# Nanobody mutations at the DndE interface

The target was the DNA sulfur modification protein DndE.

Target sequence: MKLQRLRVCEEVDLRLRTLKARTGLTPNLLCRLGFCLSLNDPTPPDPDQYPEDSQREINRYTLTGPWDSLFVALLKERCYQDGFGEDELDSHFRAHVNRGVLILYKQVRELEDLARLV

Starting nanobody, numbered sequentially along the chain: EVQLLESGGGEVQPGGSLRLSCAASGFTLSGKIMSWYRQAPGKQREWVSTITSDGALIYAESVKGRFTISRDNAKNTLYLQMSSLRAEDTAVYYCAKHLSLDISNPERLFLYWGQGTLVTVKP

Co-folded model of the target and the binder:
């Protein structure tokens, strides 16, 4: 995976601001949690639904923190199961991040709601 | 509350085998993403292996073919079978759960792990 930074779509940027207000968590942590939730969704996300049209750019290594190798391994396994090649890892990383934030937005009204997702 | 208790560590000779266990309480292991991590002296904690929610088994390159992750849902226990052990496998091994809530410590929201069990492979 060659991606170093990603820009979220406009809707996701808006939802990150709302989620921060609801939970007190930073956008990087919210994206991290969302990515993991998206990987649990059995439906593959569609990268074309998430254009890079916001002003919010997120550094990959700030998003993944000390677990970057795990995140890459999880993404590779998910893409393999979904029938996508390694040349599509960057677009699917971005798609899972965007879709994952939307999953969080729908399910989390306050910090305590995270207990139901675990 | 989530609790993870690792056991099974000890001293072994090179080429030896150990089976690590991780007893989970406060949640059901079935359907969860669970991992093993390790931290060698003077090194950062590194990912070793993951079992995904749908049961896929994923390994770091350094342990492929030597380690096997598994779980027993009836006993709510995660395992790491280690074989062909080498000196570089010496570390404290941690069982880890993805997505854990700790309202008082937000840094543990993504990954919760136990206290670890020490594996020493003698030179």
């Amino acid at each position: 995976m060659k991606l170093q930074r990603l820009r979220v779509c406009e809707e996701v940027d808006l939802r990150l601001r709302t989620l921060k207000a609801r939970t007190g968590l930073t956008p990087n942590l919210l994206c991290r949690l969302g990515f993991c939730l998206s990987l649990n969704d059995p439906t593959p996300p569609d990268p074309d639904q998430y254009p890079e049209d916001s002003q919010r750019e997120i550094n990959r290594y700030t998003l993944t923190g000390p677990w970057d190798s795990l995140f890459v391994a999880l993404l590779k396994e998910r893409c393999y199961q979904d029938g996508f090649g390694e040349d599509e890892l960057d677009s699917h990383f971005r798609a899972h991040v965007n879709r994952g934030v939307l999953i969080l937005y729908k399910q989390v009204r306050e910090l305590e709601d995270l207990a139901r997702l675990v | 509350e989530v609790q993870l208790l690792e056991s099974g560590g000890g001293e072994v000779q090179p080429g030896g085998s150990l089976r690590l266990s991780c007893a989970a309480s406060g949640f059901t292991l079935s359907g969860k993403i669970m991992s093993w991590y390790r931290q060698a002296p003077g090194k950062q904690r590194e990912w070793v292996s993951t079992i995904t929610s749908d049961g896929a088994l994923i390994y770091a390159e350094s342990v492929k073919g030597r380690f096997t992750i598994s779980r027993d849902n009836a006993k709510n226990t995660l395992y790491l079978q280690m074989s062909s052990l080498r000196a570089e496998d010496t570390a404290v091994y941690y069982c880890a759960k993805h997505l854990s809530l700790d309202i008082s410590n937000p840094e543990r929201l993504f990954l919760y792990w136990g206290q670890g069990t020490l594996v020493t492979v003698k030179p």

All structures and effects on binding were computed, and none was tested experimentally.

## 1. Position 109

According to the structural model, mutating the binder from L to P at position 109 decreased binding relative to the starting design, the initial baseline. L109 had rested against target L25 and L114, whereas the variant could not be placed reliably. Proline may have removed useful hydrophobic surface or constrained the CDR3 loop.

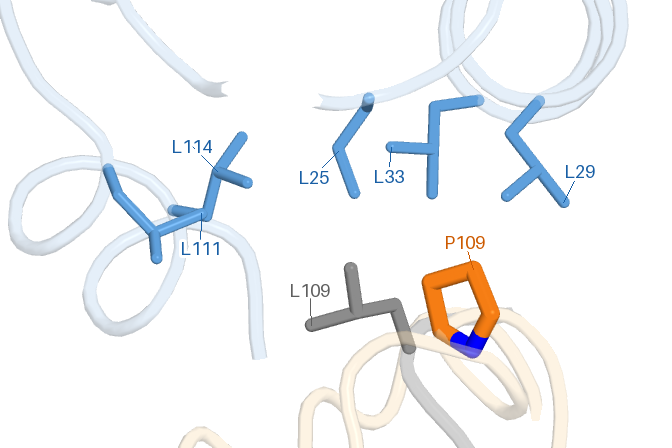
L to P at position 109, with the old side chain gray, the new one orange, and target L25, L29, L33, L111 and L114 blue. Throughout, dashed lines are the polar contacts of just the one model drawn; the discussion ignores those that don't recur across predictions.

## 2. Position 103

With I to L at position 103, the nanobody was predicted to be a weaker binder than the baseline. I103 in CDR3 had contacted target L111 and E112. The variant had no dependable binding geometry, so a preference for isoleucine's branching could only be inferred.

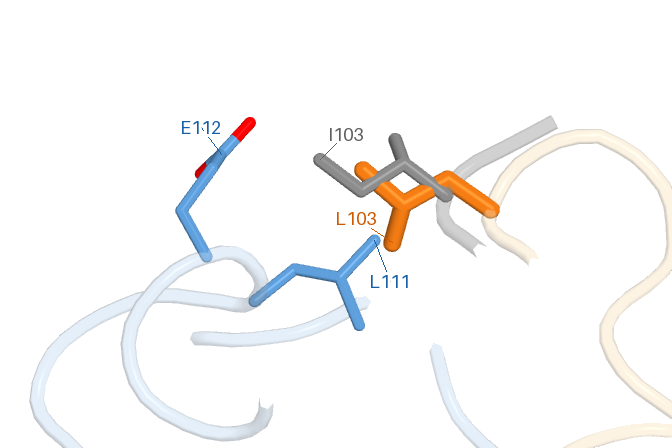
I to L at position 103, beside target L111 and E112.

## 3. Positions 50, 98, 99 and 109

The variant combining T to M at position 50, H to W at 98, L to W at 99 and L to I at 109 was expected to bind far less strongly than the baseline. Binder H98 had met target L70, and binder L99 had met target L33 and C36. No credible complex emerged. The tryptophans may have crowded this helical surface, although no mutation was isolated.

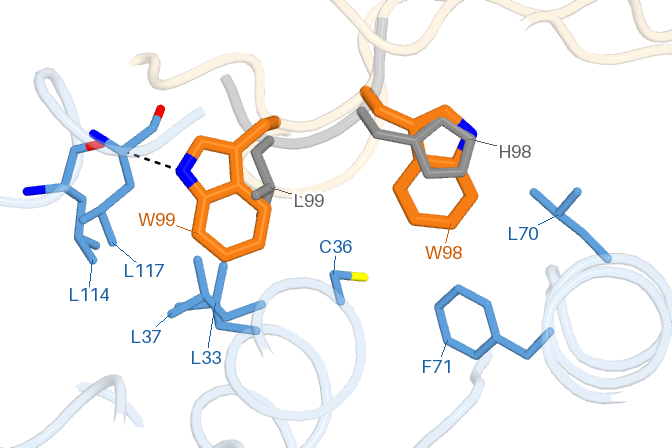
H to W at position 98 and L to W at 99, near target L33, C36, L37 and L70.

## 4. Position 33

Placed in the baseline, I to Y at position 33 shifted predicted binding very favorably. This CDR1 residue had only grazed target N40, but as tyrosine it reached target L74. Binder Y37 and F110 also gained contact with target L70. The longer aromatic side chain probably filled out the hydrophobic interface. This variant became the baseline.

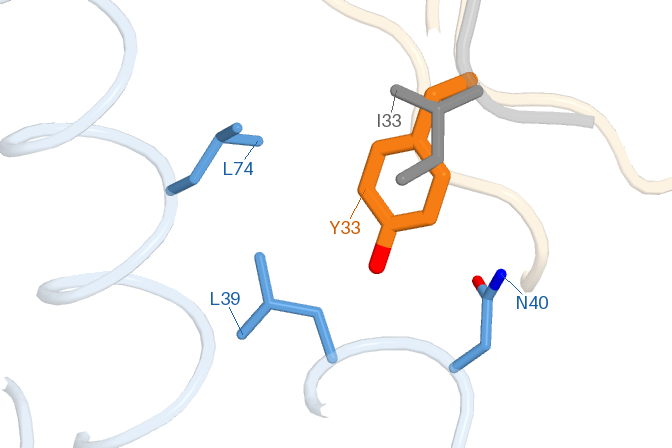
I to Y at position 33, with target L39, N40 and L74.

## 5. Position 97

After mutation of K to Y at position 97, the modeled binder engaged the target far less readily. K97, at the base of CDR3, had only brushed target V118, yet the variant could not be positioned with confidence. That marginal contact did not explain so large a loss.

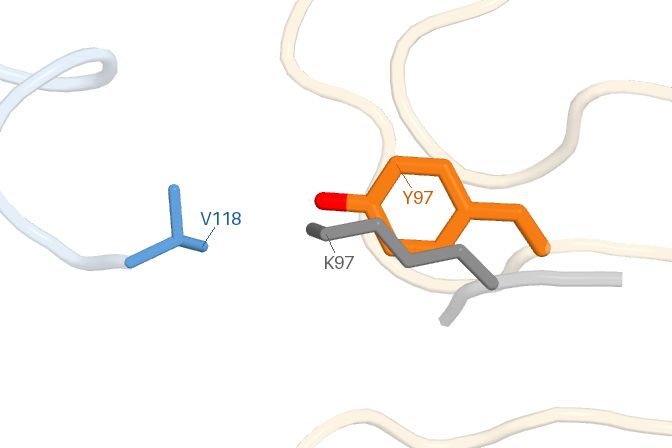
K to Y at position 97, near target V118.

## 6. Positions 56 and 58

Applied together, A to S at position 56 and I to L at 58 were predicted to be detrimental to binding. In CDR2, S56 added hydrogen bonds to target E77 and Q81, while L58 retained target L74 and E77 and added A73. However, binder Y37 lost target L70. The new hydrogen bonds may not have repaid the cost of removing water from polar groups.

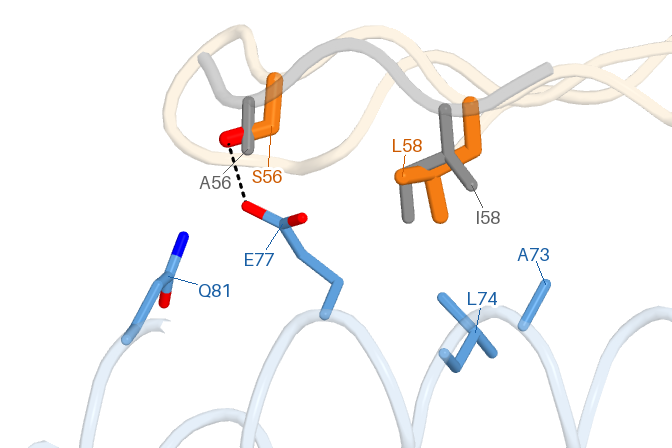
A to S at position 56 and I to L at 58, with target A73, L74, E77 and Q81.

## 7. Positions 50 and 101

The model indicated that T to I at position 50 with L to I at 101 greatly decreased binding. I50 sat more firmly against target L70 and L74, and binder K32 and W113 gained contacts. Residue 101, however, kept target L114 while losing A115 and V118, and binder Y37 lost target L70. These losses plausibly outweighed the gains.

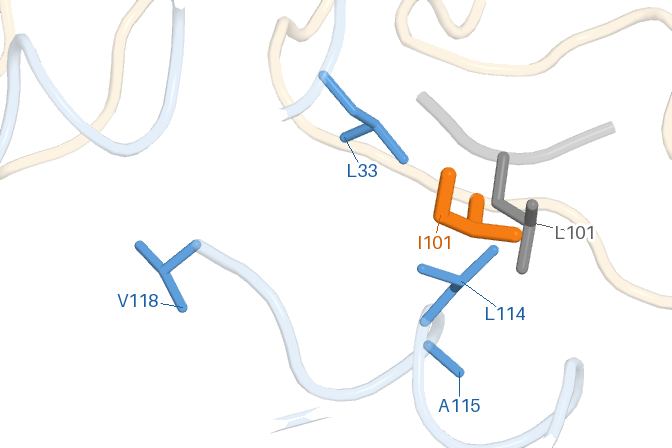
L to I at position 101, with target L33, L114, A115 and V118.

## 8. Position 106

The nanobody with P to G at position 106 was a weaker predicted binder than the baseline. P106 had lightly touched target L25 and L29, and glycine kept only the latter contact. Proline may have mattered mainly by stiffening CDR3.

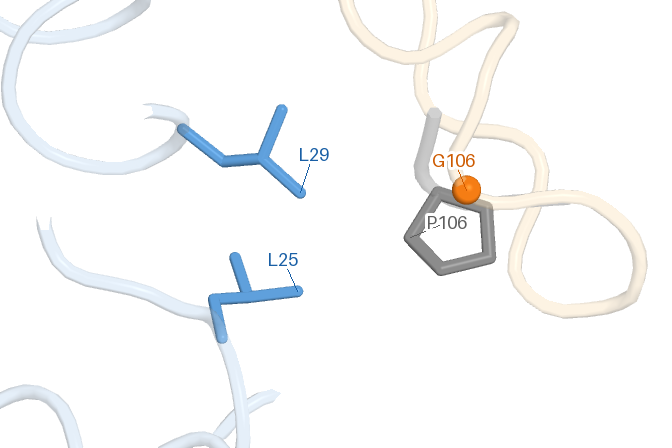
P to G at position 106, near target L25 and L29.

## 9. Positions 53, 54, 98 and 105

The variant carrying S to N at position 53, D to N at 54, H to L at 98 and N to G at 105 was computed to bind more strongly than the baseline. In CDR2, marginal contacts became hydrogen bonds, from N53 to target N40 and from N54 to target Q81. In CDR3, residue 98 moved from target L70 to C36, neighboring L99 gained target L33 and L37, and residue 105 still had no stable partner. Both polar pairing and hydrophobic fit may have helped. All four mutations entered the baseline.

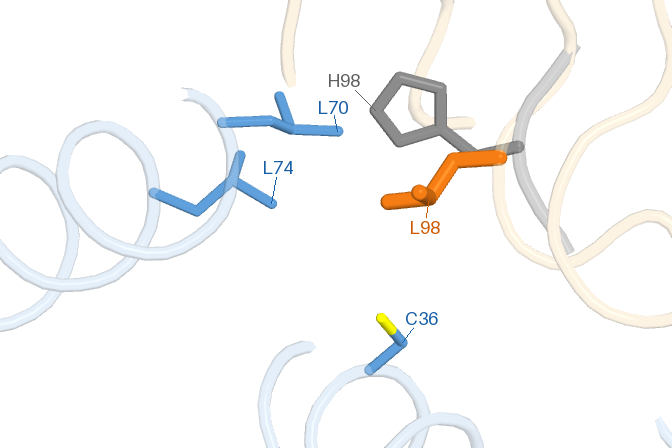
H to L at position 98, with target C36, L70 and L74.

## 10. Positions 53, 97, 103 and 111

Introducing N to H at position 53, K to V at 97, I to M at 103 and L to E at 111 shifted predicted binding very unfavorably. Binder E111 formed a salt bridge with target R32 and a hydrogen bond to W67, and binder H53 still bonded to target N40. But the nanobody moved, separating its residues 56, 58, 98 and 103 from target E77, A73, C36 and L114, respectively. The new charge pair apparently could not compensate.

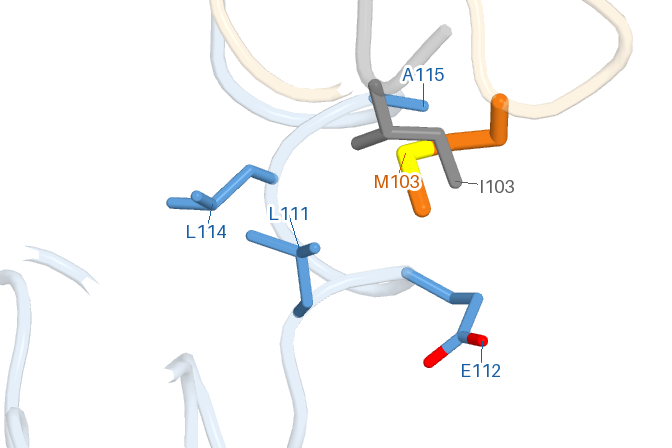
I to M at position 103, with target L111, E112, L114 and A115.

## 11. Position 104

With S to L at position 104, the binder was expected to engage the target far less readily. Neither side chain made a lasting target contact, so the interface offered no explanation. An effect on CDR3 conformation was possible.

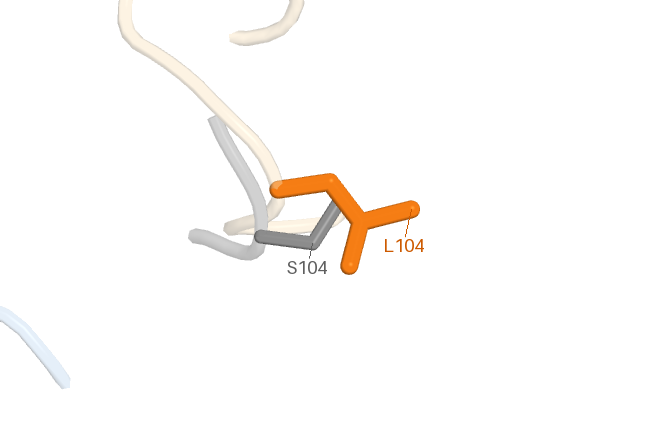
S to L at position 104, with no target residue near enough to draw.

## 12. Positions 33, 54, 98 and 110

Together, Y to M at position 33, N to E at 54, L to R at 98 and F to P at 110 were predicted to be highly detrimental. No reliable complex was obtained. Binder F110 had lain against target R32, C36, W67 and F71, and binder Y33 and L98 against L74 and C36, respectively. Removing aromatic rings while adding charge probably suited this largely nonpolar patch poorly.

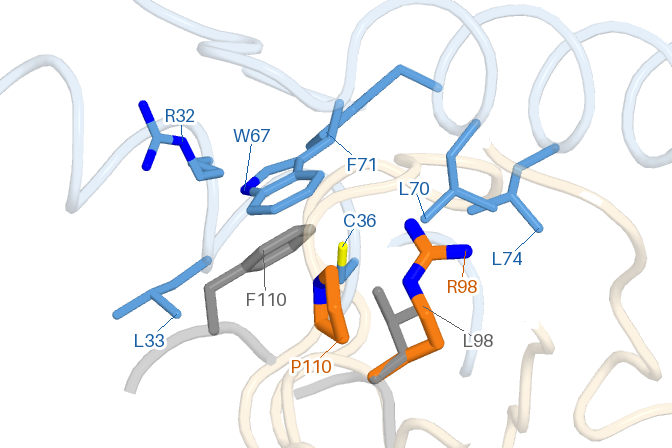
F to P at position 110 and L to R at 98, overlaid on the baseline pose near target R32, C36, W67 and F71.

## 13. Positions 53, 58, 110 and 111

In the model, N to L at position 53, I to K at 58, F to L at 110 and L to K at 111 sharply decreased binding. The variant's placement was uncertain. Leucine could not reproduce the side-chain hydrogen bond to target N40, and lysine may have fitted poorly where binder I58 had met target A73, L74 and E77. The individual effects could not be separated.

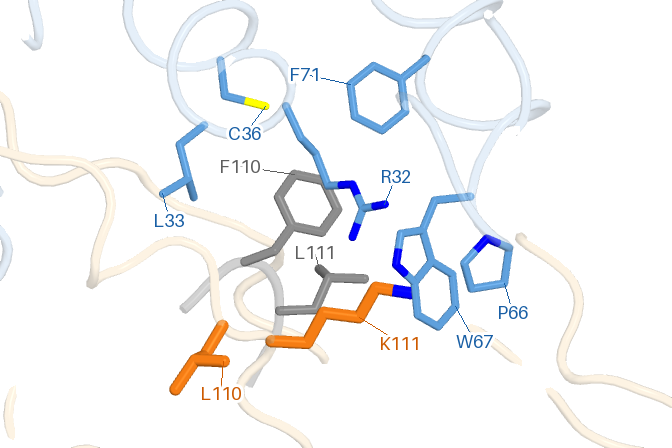
F to L at position 110 and L to K at 111, overlaid on the baseline pose near target R32, C36, W67 and F71.

## 14. Positions 58 and 109

Combining I to L at position 58 with L to A at 109 gave a far weaker predicted binder than the baseline. Residue 58 kept the same partners, whereas residue 109 lost target L25 and only skimmed target L33. The shortened side chain at 109 was a plausible cause, though leucine at 58 had also appeared in the weaker variant 6.

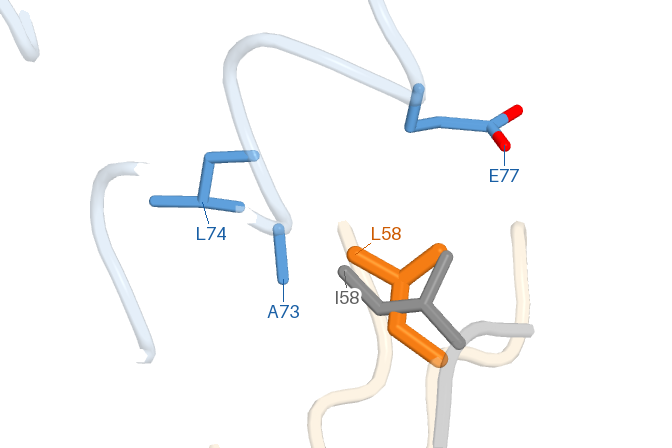
I to L at position 58, with target A73, L74 and E77.

## 15. Positions 33, 54, 98 and 101

The variant with Y to I at position 33, N to D at 54, L to H at 98 and L to V at 101 was computed to bind far less strongly than the baseline. The first three mutations restored starting residues, giving up their contacts with target L74 and C36 and the hydrogen bond to Q81. V101 exchanged target L117 for A115. Given variant 4, losing the tyrosine probably contributed.

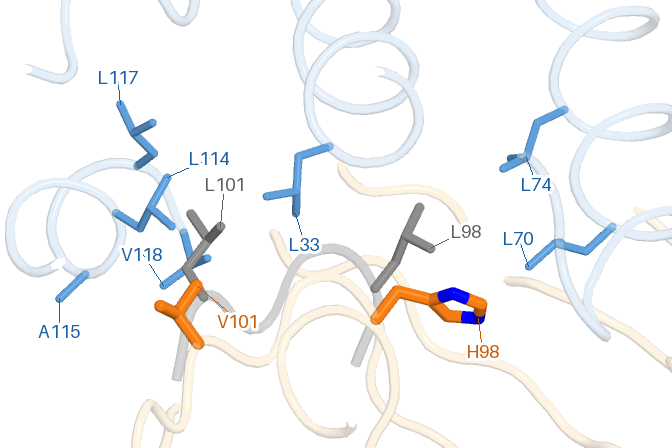
L to V at position 101 and L to H at 98, with target L70, L114, A115, L117 and V118.

## 16. Positions 52, 53, 58 and 98

Placed in the baseline, T to Y at position 52, N to D at 53, I to A at 58 and L to T at 98 greatly worsened predicted binding. No trustworthy arrangement resulted. The smaller residues at 58 and 98 may have left target A73, L74 and C36 poorly covered, but the cause remained unresolved.

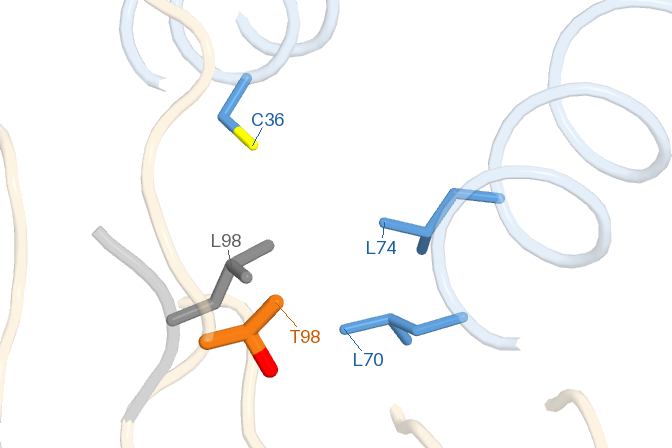
L to T at position 98, overlaid on the baseline pose with target C36, L70 and L74.

## 17. Positions 33, 56, 99 and 101

After Y to H at position 33, A to S at 56, L to I at 99 and L to V at 101, the modeled binder engaged the target far less readily. H33 traded contact with target L74 for a hydrogen bond to N40, and binder S56 bonded to target E77 and Q81. I99 lost target L33 and L37, and V101 lost target L117. Polar gains again seemed a poor substitute for hydrophobic contact.

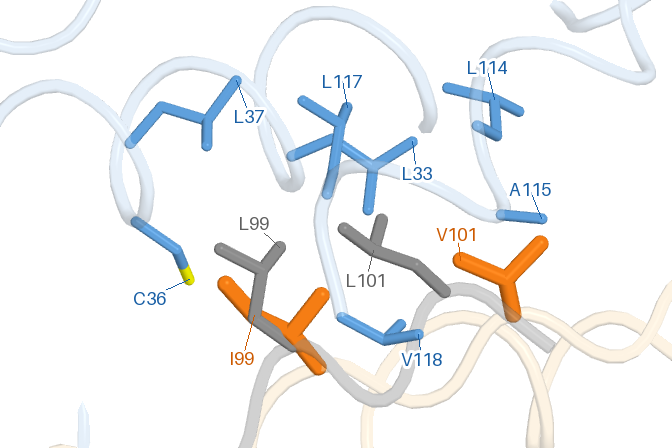
L to I at position 99 and L to V at 101, with target L33, C36, L37, L114, L117 and V118.

## 18. Positions 109 and 111

Applied to the baseline, L to I at position 109 and L to K at 111 were predicted to benefit binding. The nanobody shifted, and its residue 109 moved from target L25 to target L111, which binder I103 released. Binder K111 had no stable partner, leaving target W67, which framework R45 now reached. Framework Y37 and W47 gained target L70 and S69, respectively. This reseating may explain the gain, which neither mutation could claim alone, and each had appeared earlier in a much weaker combination. Both were retained.

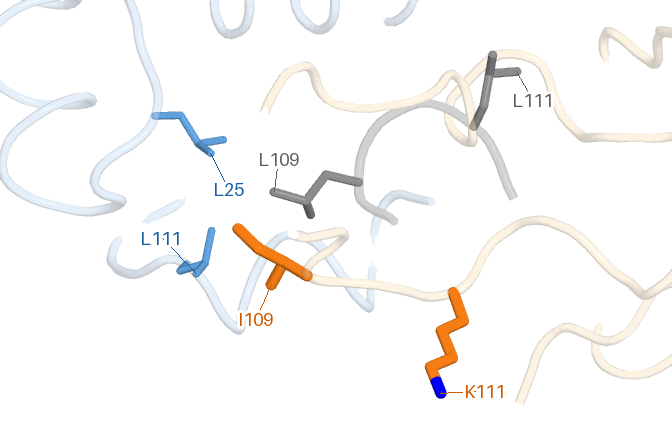
L to I at position 109 and L to K at 111, with the previous binder overlaid on the variant's pose near target L25 and L111.

## The resulting design

Variant 18 was the best overall and was predicted to bind far better than the starting nanobody.

Final sequence: EVQLLESGGGEVQPGGSLRLSCAASGFTLSGKYMSWYRQAPGKQREWVSTITNNGALIYAESVKGRFTISRDNAKNTLYLQMSSLRAEDTAVYYCAKLLSLDISGPERIFKYWGQGTLVTVKP

It carried I to Y at position 33, S to N at 53, D to N at 54, H to L at 98, N to G at 105, L to I at 109 and L to K at 111. Its confidently modeled interface showed a rearranged CDR3. Binder L101 now lay against target W67 and F71, and binder F110 against target L114 and A115, roughly exchanging their earlier sites. Binder I103 met target L29, and the backbone of binder D102 formed a hydrogen bond with target R32.

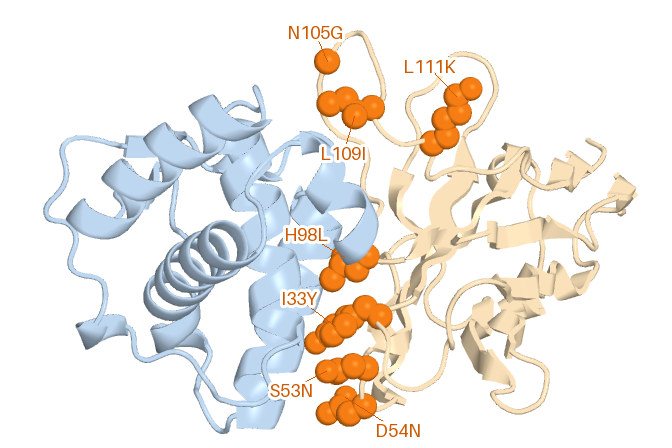
The final complex, with the target pale blue, the binder pale orange, and side chains differing from the start as orange spheres.

## What the predictions favored

The predictions favored close hydrophobic coverage of the DndE helices. The clearest single gain came from tyrosine at binder position 33, which finally contacted target L39 and L74. Framework Y37, R45 and W47, with a small A56 and a branched I58, covered the target from W67 to E77. In CDR3, the favored set was leucine at 98, 99 and 101, isoleucine at 103 and 109, and phenylalanine at 110. Neutral amides at 53 and 54 and lysine at 111 were favored only within combinations, and none was a main contact in the final model.

The predictions argued against proline at binder position 109, leucine at 103, tyrosine at 97, leucine at 104 and glycine at 106, although the last three positions had made little or no target contact when tested. Combinations that enlarged, shortened or charged the central hydrophobic side chains also fared poorly. Added hydrogen bonds or a salt bridge did not improve predicted binding when hydrophobic coverage was given up in exchange.